User: What surface does this minibinder cover on its target, a putative Fis-family transcriptional regulator from Amycolatopsis methanolica?

Target: MIEFGRAGPQTLENLSLRVAVASEHGVGDHLVDRILAPLLAQGEFGQELVSSLDAFLAAGMNTAAAAKVLVIHPNTVRYRINQAKHLSGRKLESAQDISEVGWALRRHEWKSRARRLRDSGG

Starting binder: MSEYEEAKKKIESLLEKAKEALAEYGHEAYKMIILPLRWIKKKVEEAIEAGDKEGLREVKKNYEWLVNQYEILQRLANQ

Backbone model:
């Protein structure tokens, strides 16, 4: 039996992965809005921030490894990650931050892929 | 076995379980547990080297959150 009902504000804050796994994508969209939308509002630079953040997490949060994947200088990766943290309000200093940022990135990628498939079909 | 080494063992065990679940079920949500588990494993290693009791307490809080997420995923995967 799952006891994670909507009994209070703290319970609501702890629901993100549970709701997403319970077959609704609404939490993923909420995370994109809260975490990535402030980055994406920066236009092409914001898209670079999102891509750099994604590569950084995929590289195990290692700046040098992410720089190799992105083919840019490690200083640029550090700058972009710091900007991403500032704009998103996520310091990446907790398991919850890391998990939720990762989820937002996967939801964003899924939505972007779905958009490309619709456009290419037409 | 010190508190640090016990924490490291628990984190490693959950990490292996999450990797096995990812391989068995293929559900992307398990990746969202594996990534922060690798991160807190590194944090417990750093706390060991520094003798950092406060750092260990933070690792324990993050570990407990991840256990809860894993258990939720396991229940849903078995439905």
């Amino acid at each position: 039996m799952i006891e994670f009902g909507r009994a209070g504000p703290q319970t609501l804050e702890n629901l993100s992965l549970r709701v997403a796994v319970a077959s609704e994508h609404g939490v993923g969209d909420h995370l994109v809005d809260r975490i990535l939308a402030p980055l994406l509002a920066q236009g092409e630079f914001g898209q670079e921030l999102v891509s750099s953040l994604d590569a950084f997490l995929a590289a195990g949060m290692n700046t040098a490894a992410a720089a190799k994947v992105l083919v840019i200088h490690p200083n640029t990766v550090r700058y972009r990650i710091n900007q991403a943290k500032h704009l998103s309000g996520r310091k990446l200093e907790s398991a919850q931050d890391i998990s939720e940022v990762g989820w937002a990135l996967r939801r964003h990628e899924w939505k972007s892929r779905a958009r490309r498939l619709r456009d290419s079909g037409g | 076995m010190s508190e640090y080494e016990e924490a490291k063992k628990k984190i490693e065990s959950l990490l292996e379980k999450a990797k096995e679940a990812l391989a068995e079920y293929g559900h992307e949500a398990y990746k969202m547990i594996i990534l922060p588990l690798r991160w807190i494993k590194k944090k417990v290693e750093e706390a060991i080297e520094a003798g950092d009791k406060e750092g260990l307490r933070e690792v324990k809080k993050n570990y407990e959150w991840l256990v809860n997420q894993y258990e939720i995923l396991q229940r849903l995967a078995n439905q």

Advisor: A mostly helical one. Binder helix 2 lies against target L57, M61 and parts of the stretch from E93 to R106. Helix 3 meets target A95, Q96 and S99, and extends to L17, R18 and V21. All structures and binding changes here are computed predictions, not observations.

User: With the starting binder as the reference, what do M32->W and P36->F do?

Advisor: Binder M32 touches target G102, W103 and R106, and its backbone hydrogen-bonds to S99; binder P36 meets target A95 and I98. The variant greatly underperforms in silico and cannot be placed reliably. The rings may be too bulky here.

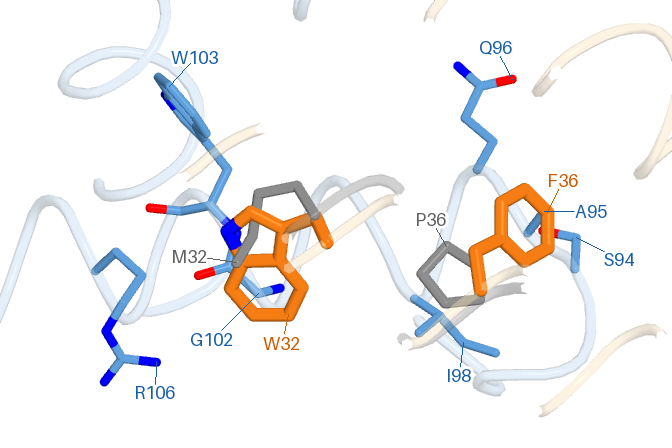
M32->W and P36->F on the earlier pose, with old side chains gray, new ones orange and target residues, including A95 and W103, blue. Here and below, any dashes link polar atoms that lie close in one sampled model; the text follows the consensus of the predictions, so the two can differ.

User: What about M32->L and P36->I?

Advisor: From those same starting contacts, the modelled interface improves, and this becomes the reference. L32 touches target L17, G102 and W103, without the hydrogen bond, while I36 adds target S99. Binder L35 loses target I98, and binder L66 loses target A95. Aliphatic side chains probably fit well, and removing proline may steady the helix, but neither edit is isolated.

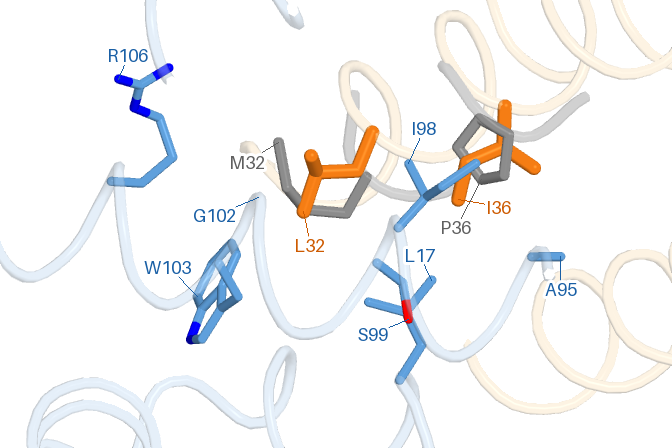
M32->L and P36->I beside target L17, I98, S99 and W103.

User: And L35->M with E64->N?

Advisor: L35 rests against target L57 and G60; E64 has no lasting contact. The pair is predicted to impair binding severely. M35 reaches target L57, M61 and I98, and N64 stays unengaged. The binder shifts, losing helix 3 contacts with target R18 and V21, which may explain the cost.

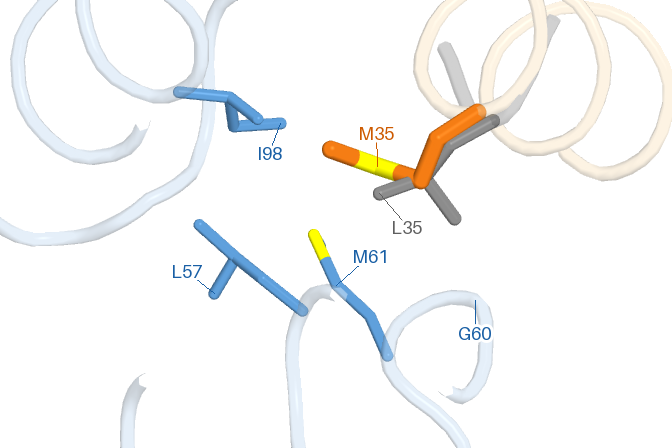
L35->M near target L57, M61 and I98, with the old binder on the new pose.

User: Suppose E64->N accompanies I36->V instead?

Advisor: I36 touches target A95, I98 and S99, while E64 has no steady partner. This underperforms in silico. N64 gains nothing and V36 loses target S99, suggesting valine is too short.

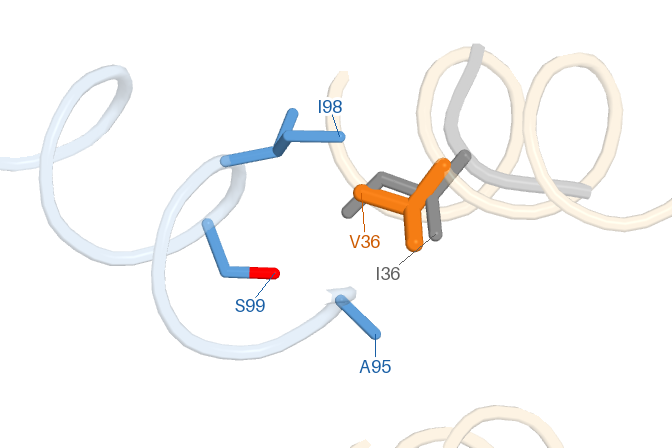
I36->V near target A95, I98 and S99, with the old binder on the new pose.

User: How do A29->L and L35->M fare?

Advisor: A29 grazes target V21 and W103; L35 meets target L57 and G60. The modelled interface deteriorates sharply. No dependable placement emerges, so contacts cannot explain why.

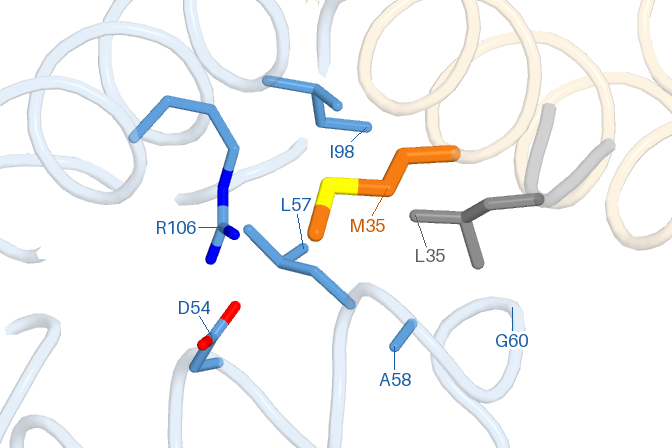
L35->M beside target L57, G60 and I98.

User: What happens with E28->M and L32->A?

Advisor: Both original residues touch target W103, and L32 also meets target L17 and G102. The variant underperforms badly in silico, its position uncertain. Alanine may leave a gap where leucine sits, though E28->M could contribute.

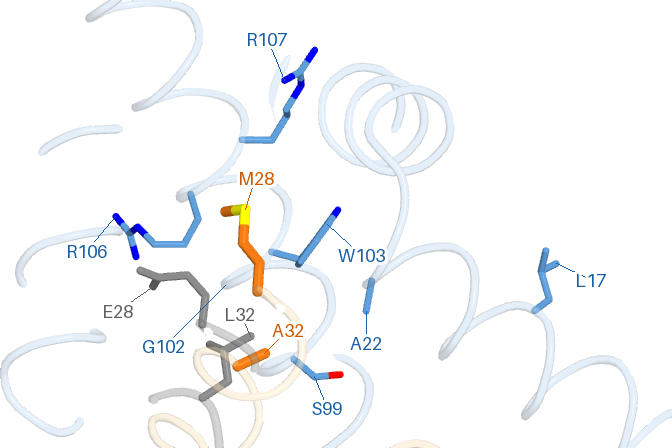
L32->A and E28->M near target L17, G102 and W103.

User: And L32->H with L73->E?

Advisor: L32 covers target L17, G102 and W103; L73 covers target V21. These edits are predicted to impair binding greatly, leaving no trustworthy arrangement. Polar side chains probably suit these largely nonpolar patches poorly.

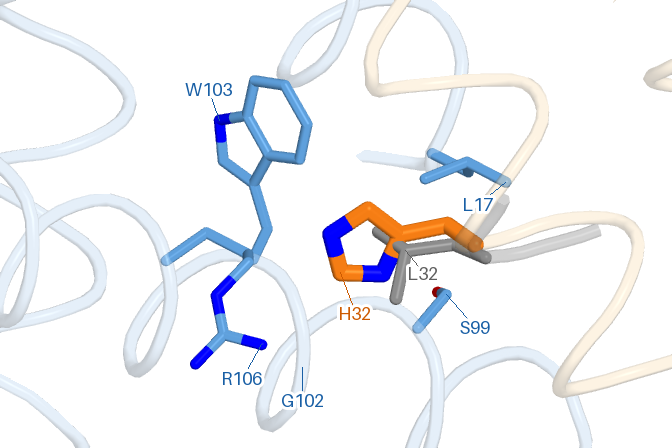
L32->H on the earlier pose, near target L17, G102 and W103.

User: What of L35->I and L73->F?

Advisor: L35 contacts target L57 and G60, and L73 target V21. The modelled interface deteriorates. I35 trades target G60 for A58, F73 keeps target V21, and binder L76 gains target R18. These contacts offer no clear explanation.

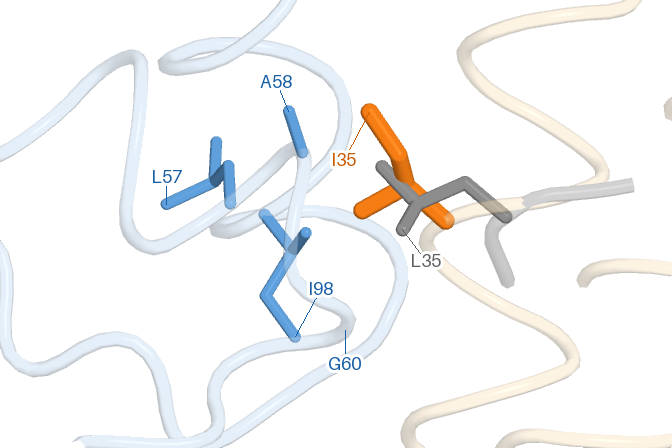
L35->I beside target L57, A58 and G60.

User: How about H27->N with L32->F?

Advisor: H27, in a binder loop, touches target V21; L32 meets target L17, G102 and W103. In silico, this underperforms by a wide margin. N27 only brushes target R18, F32 exchanges target L17 for R106, and the binder moves, separating its L73 from target V21. The phenyl ring may force that movement.

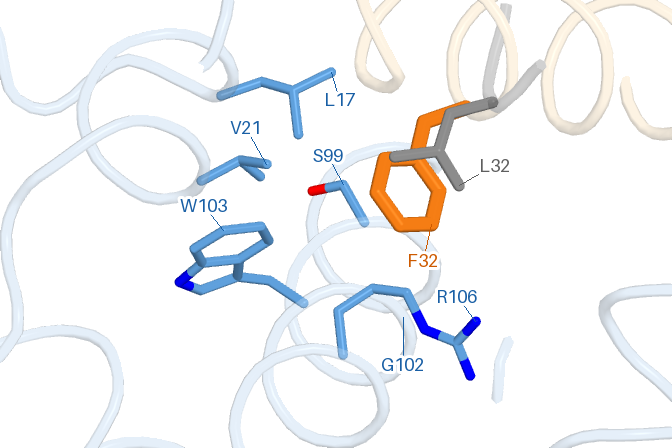
L32->F among target L17, G102, W103 and R106.

User: And L32->F with N62->A?

Advisor: L32 has those same partners, while N62, on helix 3, touches target S94 and A95 and hydrogen-bonds to the A95 backbone. The modelled interface deteriorates severely, with no reliable placement. Alanine's side chain cannot make that bond, which may compound a poor fit of F32.

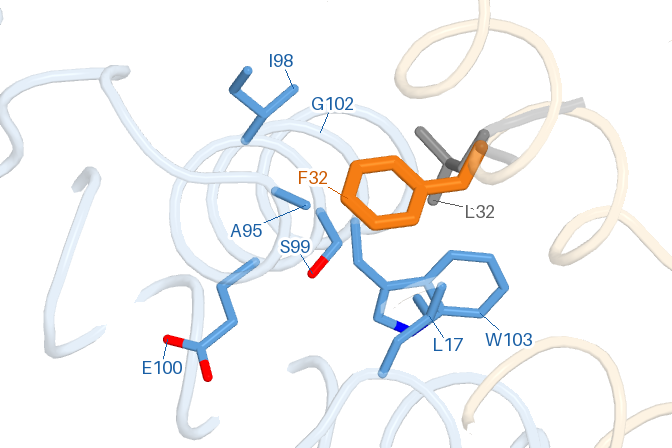
L32->F on the earlier pose, near target L17, S99 and W103.

User: What do H27->E and N62->D do?

Advisor: H27 lies against target V21, and N62 against target S94 and A95. The pair is predicted to impair binding strongly. E27 only skims target V21, while D62 retains the contacts and hydrogen bond. Partly burying a negative charge near target E93 may be costly.

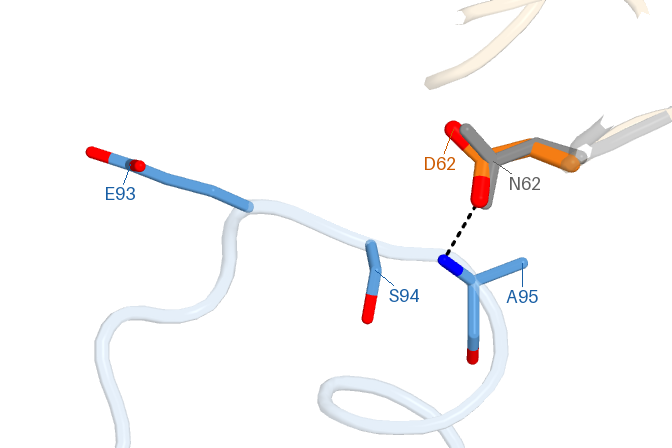
N62->D near target E93, S94 and A95, with the old binder on the new pose.

User: And I36->A alongside N62->D?

Advisor: I36 spans target A95, I98 and S99; N62 bonds to target A95. This greatly underperforms in silico. D62 keeps the bond, but A36 reaches only target A95. The binder shifts: its L35 gains target I98, its L66 gains target A95, and its I72 loses target R18. Both lost bulk and added charge could matter.

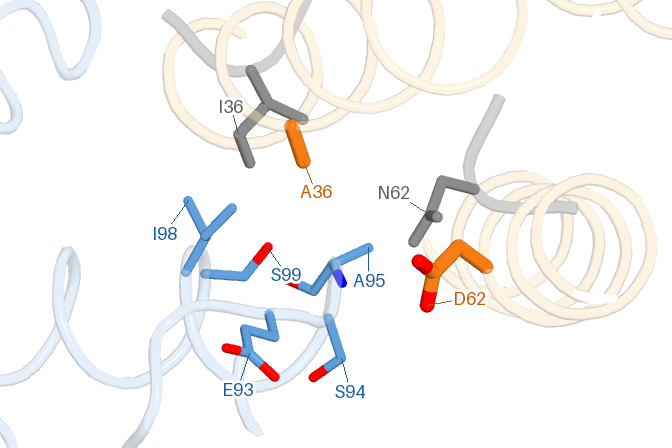
N62->D and I36->A beside target S94, A95, I98 and S99.

User: What about I72->Y and L73->I?

Advisor: On helix 3, I72 touches target R18 and L73 target V21. The variant outperforms the reference in silico and replaces it. Y72 keeps target R18, while I73 meets target L17 as well as V21. Tyrosine may give arginine a broader face to lie against, and isoleucine may fill the nonpolar patch better.

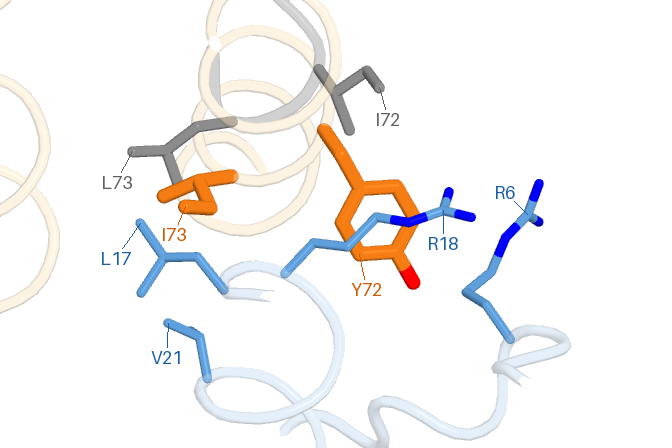
L73->I and I72->Y beside target L17, R18 and V21.

User: From there, how do L35->M and N62->D fare?

Advisor: L35 meets target L57 and G60; N62 meets target S94 and A95. The modelled interface deteriorates greatly. M35 swaps target G60 for I98, and D62 preserves the contacts and bond. Charge is again a possible cause, as is methionine's flexibility.

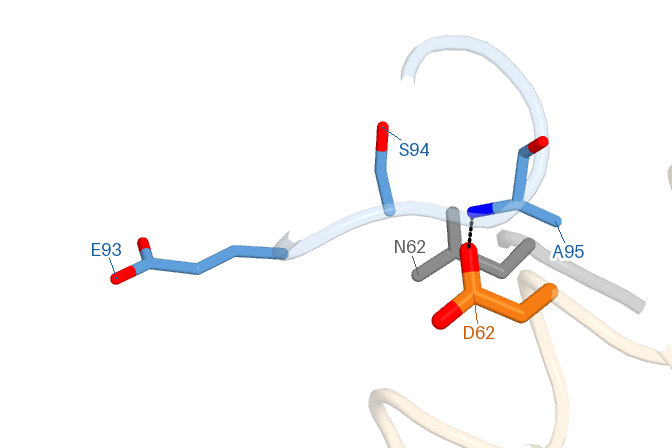
N62->D beside target E93, S94 and A95.

User: And L35->M with Y72->I?

Advisor: L35 sits against target L57 and G60, and Y72 against target R18. This is predicted to impair binding substantially. M35 retains only target L57 and I72 has no stable contact, losses that seem to outweigh a new hydrogen bond from binder K42 to the target M61 backbone.

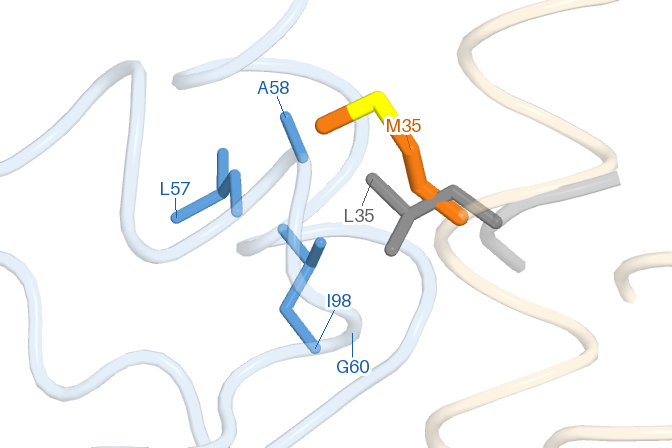
L35->M near target L57, A58 and G60.

User: What about L35->M with I36->V?

Advisor: L35 touches target L57 and G60; I36 touches target A95, I98 and S99. The variant underperforms in silico. The binder repositions, M35 loses target G60 and V36 loses target I98, although binder K42 again bonds to the target M61 backbone. Looser packing along helix 2 is a plausible cause.

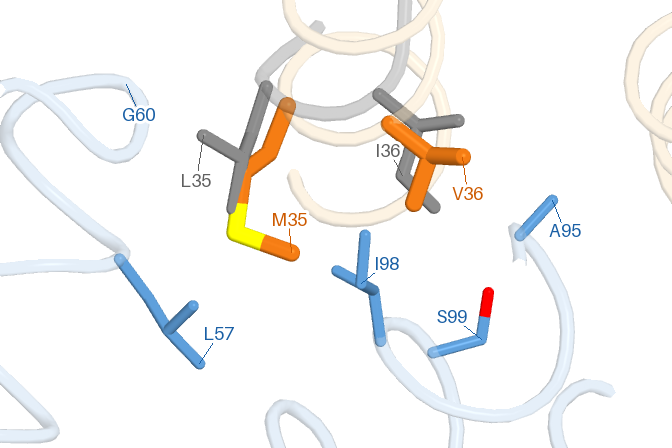
I36->V and L35->M near target L57, G60, A95 and I98.

User: Which design is best overall?

Advisor: The one carrying M32->L, P36->I, I72->Y and L73->I. It far outperforms the start in silico, with a confidently predicted interface.

Final binder: MSEYEEAKKKIESLLEKAKEALAEYGHEAYKLIILILRWIKKKVEEAIEAGDKEGLREVKKNYEWLVNQYEYIQRLANQ

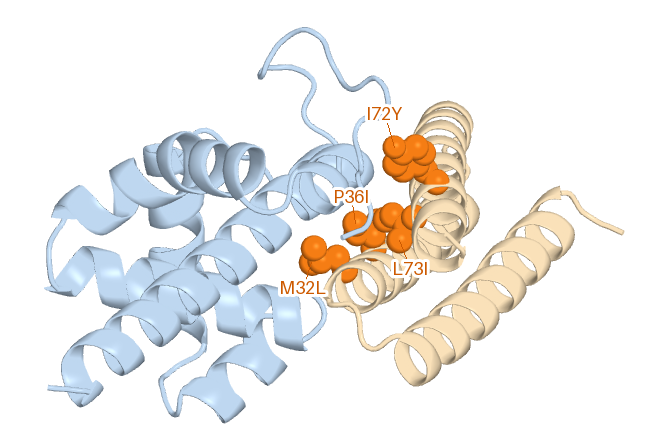
The whole final complex, with the target pale blue, the binder pale orange and side chains that differ from the start as orange spheres.

User: So what does this target want from a binder?

Advisor: The predictions favor medium-sized aliphatic side chains on helix 2: leucine at 32 against target G102 and W103, leucine at 35 against target L57 and G60, and isoleucine at 36 across target A95, I98 and S99. On helix 3, they favor neutral N62 bonding to the target A95 backbone, tyrosine at 72 against target R18, and isoleucine at 73 against target L17 and V21.

Binder W39 and W65 lie around target A95, binder I33 meets target L17, and binder Q69 bonds to the target R18 backbone, though no variant tests these. Binder H27 touches target V21 and W103.

Because the edits come in pairs, individual preferences remain inferences. With that caution, the predictions favor avoiding rings or alanine at 32, methionine or isoleucine at 35, smaller or aromatic side chains at 36, aspartate or alanine at 62, and glutamate or phenylalanine at 73.